# Side-chain swaps in a nanobody against nitrogen regulatory protein P-II

Target, nitrogen regulatory protein P-II: MKLITAIVKPAKVDDIKDALHEAGVHGMTVSEVRGFGRQKGHKEIYRGAEYTVDFISKARIEVLSDDDSYESILNLIVKTANTGAIGDGKIWVTNVDSVVRVRTGETGKEAL

Starting nanobody (the binder), numbered sequentially: QVQLVESGGGLVQAGGTLKLSCAASGSISGFYSLAWYRQAPGKQRELVASIISTGSTYYADSVKGRFTISKDNAENTLYLRMNSLKPEDTAVYYCKALRIGDYSLDRYWGQGTQVTVSS

A model of the two together, with the target as the first chain:
Amino acid sequence: MKLITAIVKPAKVDDIKDALHEAGVHGMTVSEVRGFGRQKGHKEIYRGAEYTVDFISKARIEVLSDDDSYESILNLIVKTANTGAIGDGKIWVTNVDSVVRVRTGETGKEAL
Amino acid sequence: QVQLVESGGGLVQAGGTLKLSCAASGSISGFYSLAWYRQAPGKQRELVASIISTGSTYYADSVKGRFTISKDNAENTLYLRMNSLKPEDTAVYYCKALRIGDYSLDRYWGQGTQVTVSS
Repeated sequence: MKLITAIVKPAKVDDIKDALHEAGVHGMTVSEVRGFGRQKGHKEIYRGAEYTVDFISKARIEVLSDDDSYESILNLIVKTANTGAIGDGKIWVTNVDSVVRVRTGETGKEAL
Repeated sequence: QVQLVESGGGLVQAGGTLKLSCAASGSISGFYSLAWYRQAPGKQRELVASIISTGSTYYADSVKGRFTISKDNAENTLYLRMNSLKPEDTAVYYCKALRIGDYSLDRYWGQGTQVTVSS
């Protein structure tokens, strides 16, 4: 079992949802987060030095997948989230030891 | 830009068969996915079946084993063969295409075709 976590521009969430839905992916969670990276932000002054420190709103998307499907889901999110600009985000994949559907107690692949 | 036109709907008795067609005004080979949705009165539009660029298909649980999605790239047409129809399949059926562009997702919808299943 895999967990795919994507940090993307908020404007791409609906596109990713639609593409995943038509690929047969039914479960997706979205949370609002803030991040910084190569994007420049507001200037701040600390102890006489000028810093640029700014958090930018992002969307965190999480998708559970089996081992056979995760790469195709990853690639679909990458393609759908791309704007060609700085701040398009990152995706990573982690192993998940157990998945349980809360309503039924189904485990593993059946819980997806 | 691309126009989708559904046909093949109508009135049929329960247990019957219909085949829906969706003709595209241009090539369908460049779409990421082609899909059939349906909307019954008072309900939200729901995904019925889809086929993606790899050829993989998806079916909603309510239609799995009864409906078959297919496409013909040469004729630029998407199909839905509906067997063992039930009154709960009564809805307007819509064709949809998704194109994943370099920086955009393009969505194309047909106007819909009515399917009515009498008991």

All structures and outcomes below were computed, and no affinity was measured.

## S50N

Binder S50, in CDR2, lay against target E22 and hydrogen-bonded to its backbone. The short version for S50N was that much weaker binding was likely. No reliable pose emerged, possibly because the larger asparagine did not fit so close to E22. The starting sequence remained the working design.

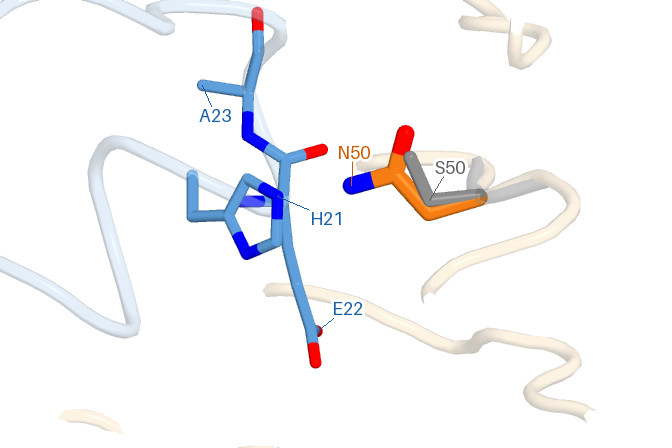
S50N overlaid on the earlier pose near target H21, E22 and A23, with the old side chain gray, the new one orange and target residues blue. In every panel, a dashed line is a polar contact in that particular model; only those that persist from model to model count as bonds in the text.

## I100F

Binder I100, in CDR3, rested on target K79. For the I100F variant, predicted affinity improved, and it became the working design. Phenylalanine contacted L76 and T80 as well as K79, suggesting that the broad ring covered more of this helical surface. Elsewhere, binder Y32 gained a hydrogen bond to the target A19 backbone, and binder L98 reached target D18.

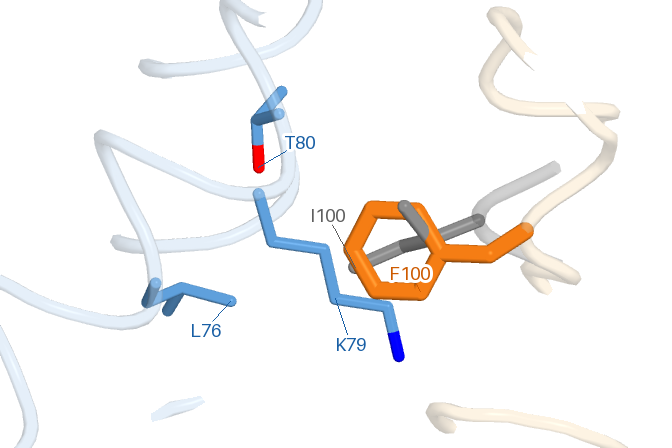
I100F with target L76, K79 and T80.

## S50K

This swap put lysine in place of the CDR2 serine bonded to the target E22 backbone. Carrying S50K, the nanobody was probably a far weaker binder than the working design. It could not be placed with confidence. Although lysine complements glutamate in charge, its failure alongside asparagine suggested a need for serine's small size or its hydroxyl.

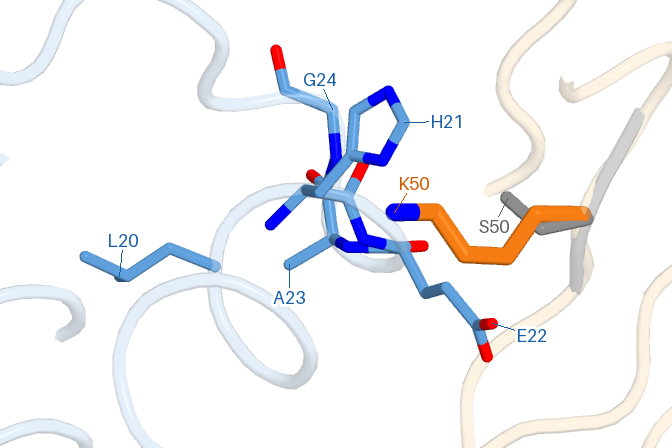
S50K overlaid on the earlier pose near target L20 through G24.

## Y58E

Binder Y58, in CDR2, covered target loop residues G24 and H26 and hydrogen-bonded to H26. Compared with the working design, Y58E was predicted to reduce affinity sharply. The pose became uncertain. Glutamate presumably could not replace the flat ring, and it added negative charge near an acidic helix.

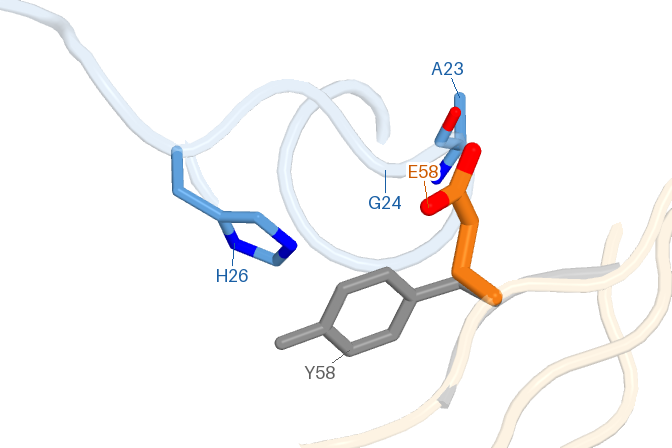
Y58E overlaid on the earlier pose near target A23, G24 and H26.

## K96T

Binder K96, in CDR3, formed a salt bridge with target E22. K96T was classed as probably a much worse binder. No dependable pose was found. Short, neutral threonine likely left the enclosed E22 carboxylate without a countercharge.

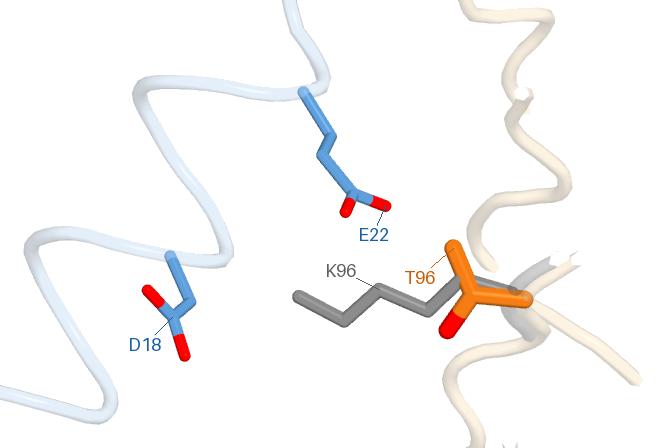
K96T overlaid on the earlier pose near target D18 and E22.

## Y103L

Binder Y103, in CDR3, hydrogen-bonded through its backbone to target K12 and lay across loop residues N82, T83 and G84. In short, Y103L likely left binding unchanged, and tyrosine was kept. Leucine retained the K12 bond but met the loop only at T83, while binder L105 gained a backbone hydrogen bond to target D15. The ring's wider contact appeared dispensable, or was offset by that bond.

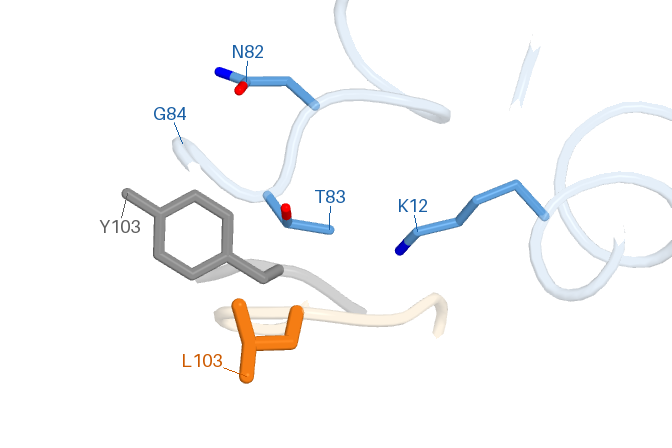
Y103L with target K12, N82, T83 and G84.

## S53D

Binder S53, in CDR2, had no consistent contact with the target. With S53D, computed affinity rose, and the swap joined I100F in the working design. Aspartate made no lasting contact either, although binder S33 now also rested against target E22. An indirect effect on loop shape was possible, but the contacts did not establish a cause.

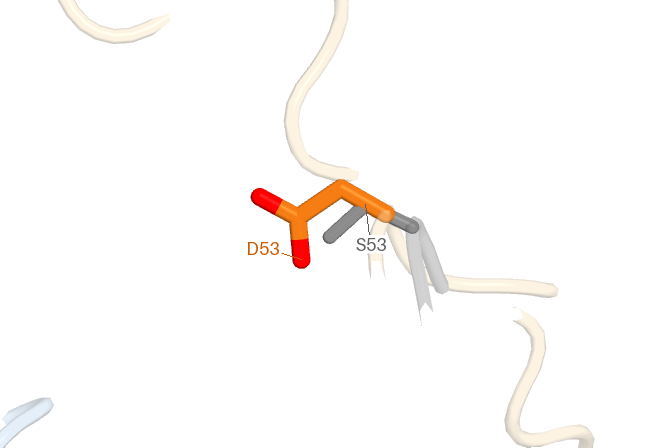
S53D, with no target residue near enough to be drawn.

## S56R

Binder S56, also in CDR2, had no stable partner on the target. The nanobody carrying S56R was expected to bind far more weakly than the working design. Arginine only grazed target S69, and the pose shifted. Binder Y32 left target A19 for A23 and S72, while binder A35 gained close contact with target E22 and binder S33 lost it. The long, charged side chain may have displaced the binder without finding a useful partner.

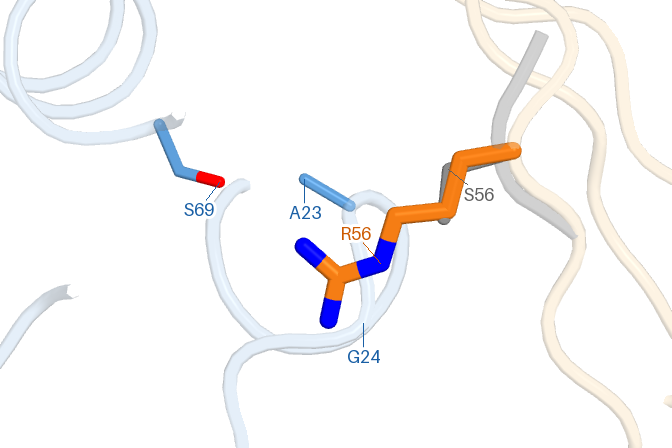
S56R with target A23, G24 and S69, the old binder overlaid on the new pose.

## T54D

Binder T54, in CDR2, did not engage the target consistently. Relative to the working design, T54D was predicted to preserve affinity, and it was not adopted. Aspartate likewise found no partner, so the benefit at position 53 probably did not reflect a general preference for negative charge in this loop.

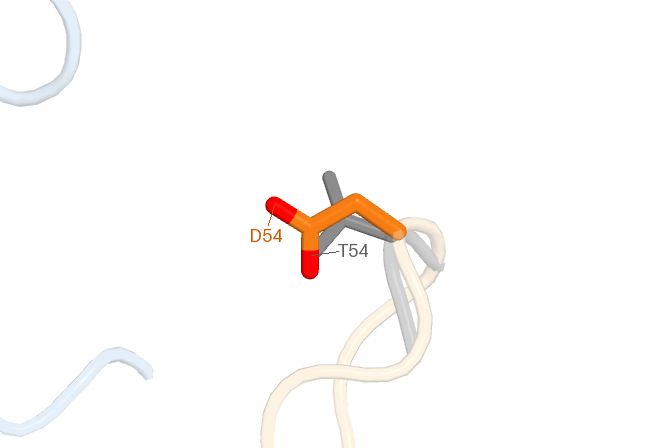
T54D, with no target residue near enough to be drawn.

## R107N

Binder R107, in CDR3, formed salt bridges with target D15 and D18 and a hydrogen bond to the D14 backbone. R107N was marked as probably a worse binder. Asparagine merely brushed D15, apparently lacking the reach and charge for this acidic patch. Binder Y32 lost target A19, and binder S33 no longer lay against target E22. New contacts from binder A35 to E22 and binder Y58 to target H21 did not compensate.

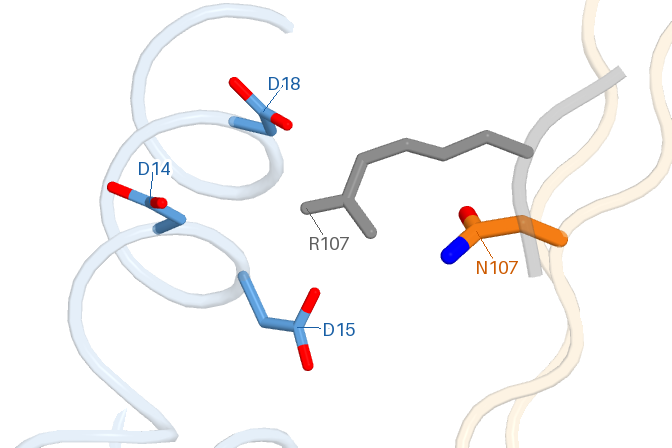
R107N with target D14, D15 and D18.

## S33V

Binder S33, in CDR1, touched target E22 and hydrogen-bonded to it. The verdict on S33V was a large predicted loss of binding. Valine still touched E22 but had no hydroxyl to offer, which probably left the carboxylate less well satisfied. Binder S50 and L98 also lost close contact with target E22 and D18, respectively.

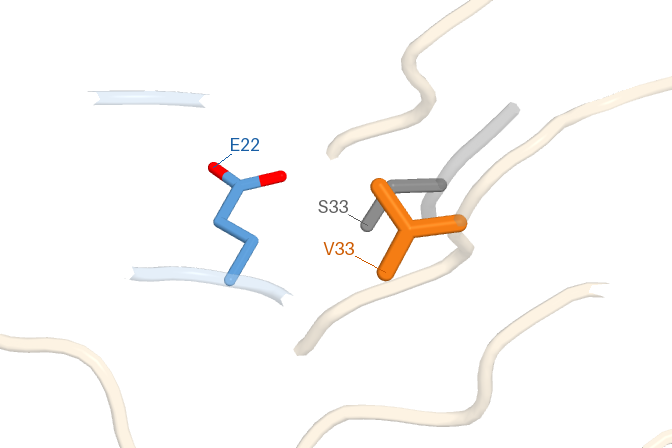
S33V with target E22.

## Y103N

Asparagine replaced the CDR3 tyrosine that bonded to target K12 and covered N82 through G84. For the Y103N variant, modelled affinity held steady, and the working design was unchanged. The backbone bond to K12 and the T83 contact survived, and binder L105 gained a backbone bond to target D15 and contact with A19. A small polar residue thus seemed to serve as well as leucine.

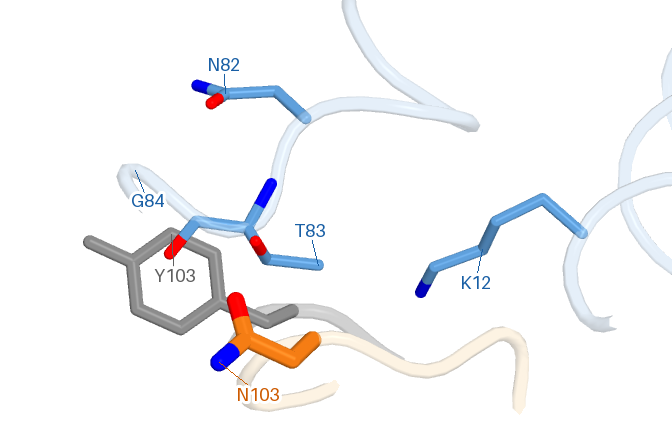
Y103N with target K12, N82, T83 and G84.

## Y32K

Binder Y32, in CDR1, sat against target A19 and L76 and hydrogen-bonded to the A19 backbone. With Y32K, the nanobody was probably a much weaker binder than the working design. Its placement was unreliable. A flexible, charged lysine was presumably a poor substitute for a ring on this nonpolar patch.

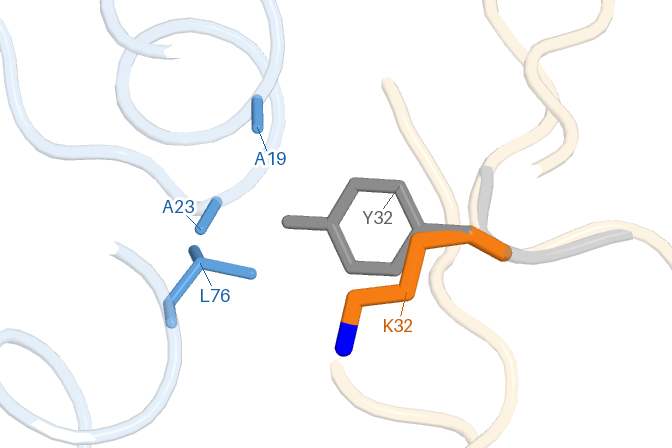
Y32K overlaid on the earlier pose near target A19, A23 and L76.

## Y103D

This swap introduced an acid at binder Y103, the residue contacting target K12 and the N82 to G84 loop. Against the working design, Y103D was predicted to maintain affinity, and it was not retained. The loop contacts disappeared, but the backbone bond to K12 persisted and binder L105 again bonded to target D15. Main-chain bonding, which needs no particular side chain, probably explained the tolerance.

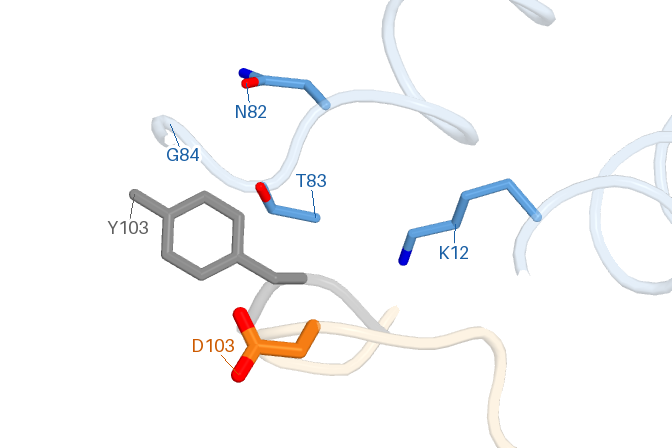
Y103D with target K12, N82, T83 and G84.

## Y103Q

Glutamine was substituted for the same binder tyrosine, with its K12 bond and its contacts along the target loop. Y103Q was rated a probably neutral change, so tyrosine stayed. As with aspartate, the loop contacts were lost, the K12 bond remained and binder L105 bonded to target D15. Every replacement tested here was consistent with the backbone mattering more than the side chain.

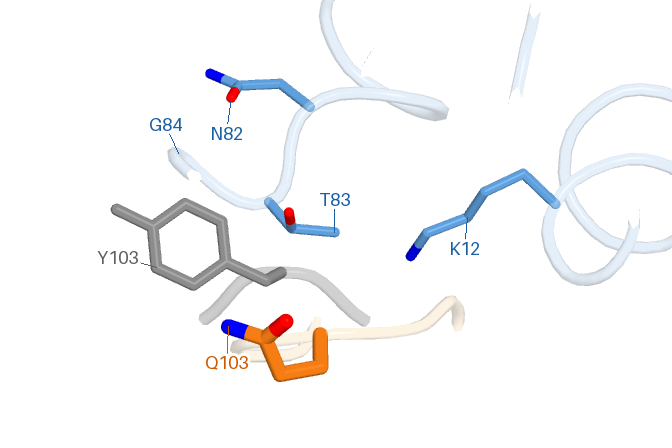
Y103Q with target K12, N82, T83 and G84.

## L98K

Binder L98, in CDR3, lay against target D18 and E22. In brief, L98K was likely to bind much worse, and it was discarded. Lysine formed a salt bridge with E22, and binder Y58 reached target H21, but binder Y32 lost target A19 and binder S33 lost its close fit to E22. With binder K96 already paired to E22, another positive charge may have been worth less than leucine's snug fit.

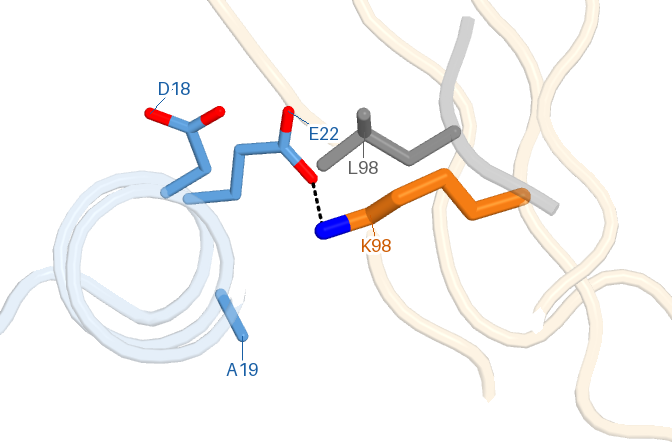
L98K with target D18, A19 and E22.

## Final design

The best design carried I100F and S53D. It had a confidently modelled interface and was predicted to bind far better than the starting nanobody.

Final sequence: QVQLVESGGGLVQAGGTLKLSCAASGSISGFYSLAWYRQAPGKQRELVASIIDTGSTYYADSVKGRFTISKDNAENTLYLRMNSLKPEDTAVYYCKALRFGDYSLDRYWGQGTQVTVSS

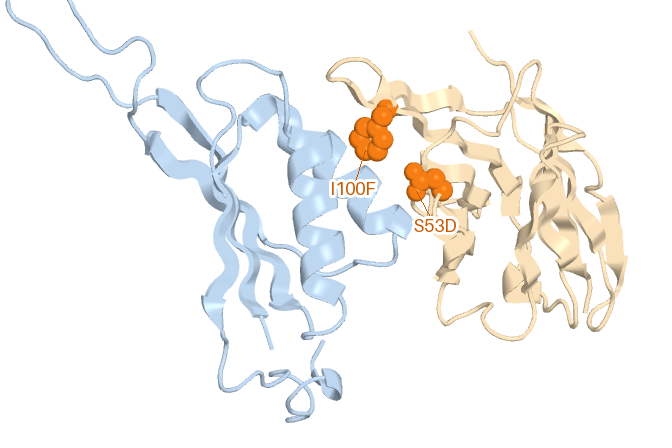
The final complex, with the target pale blue, the binder pale orange and the side chains that differ from the start shown as orange spheres.

## What the target favored

The predictions centered on target E22. Around it they favored small hydroxyl-bearing residues at binder positions 33 and 50, lysine at 96 and nonpolar leucine at 98. Framework Y37 and L47 also contacted E22 but were not varied. Target D15 and D18 favored a long, positive side chain at binder 107.

Aromatic rings were preferred on the flanks: binder Y32 on target A19 and L76, Y58 on G24 and H26, and F100 on L76, K79 and T80. Binder position 103 tolerated varied side chains, and aspartate was favored at 53 for unclear reasons but was neutral at 54.

The predictions argued against enlarging binder S50, removing the hydroxyl at 33 or the charges at 96 and 107, and replacing Y32 or Y58 with charged residues. Although the central helix was acidic, adding positive charge at binder 32, 50, 56 or 98 lowered predicted binding sharply in each case.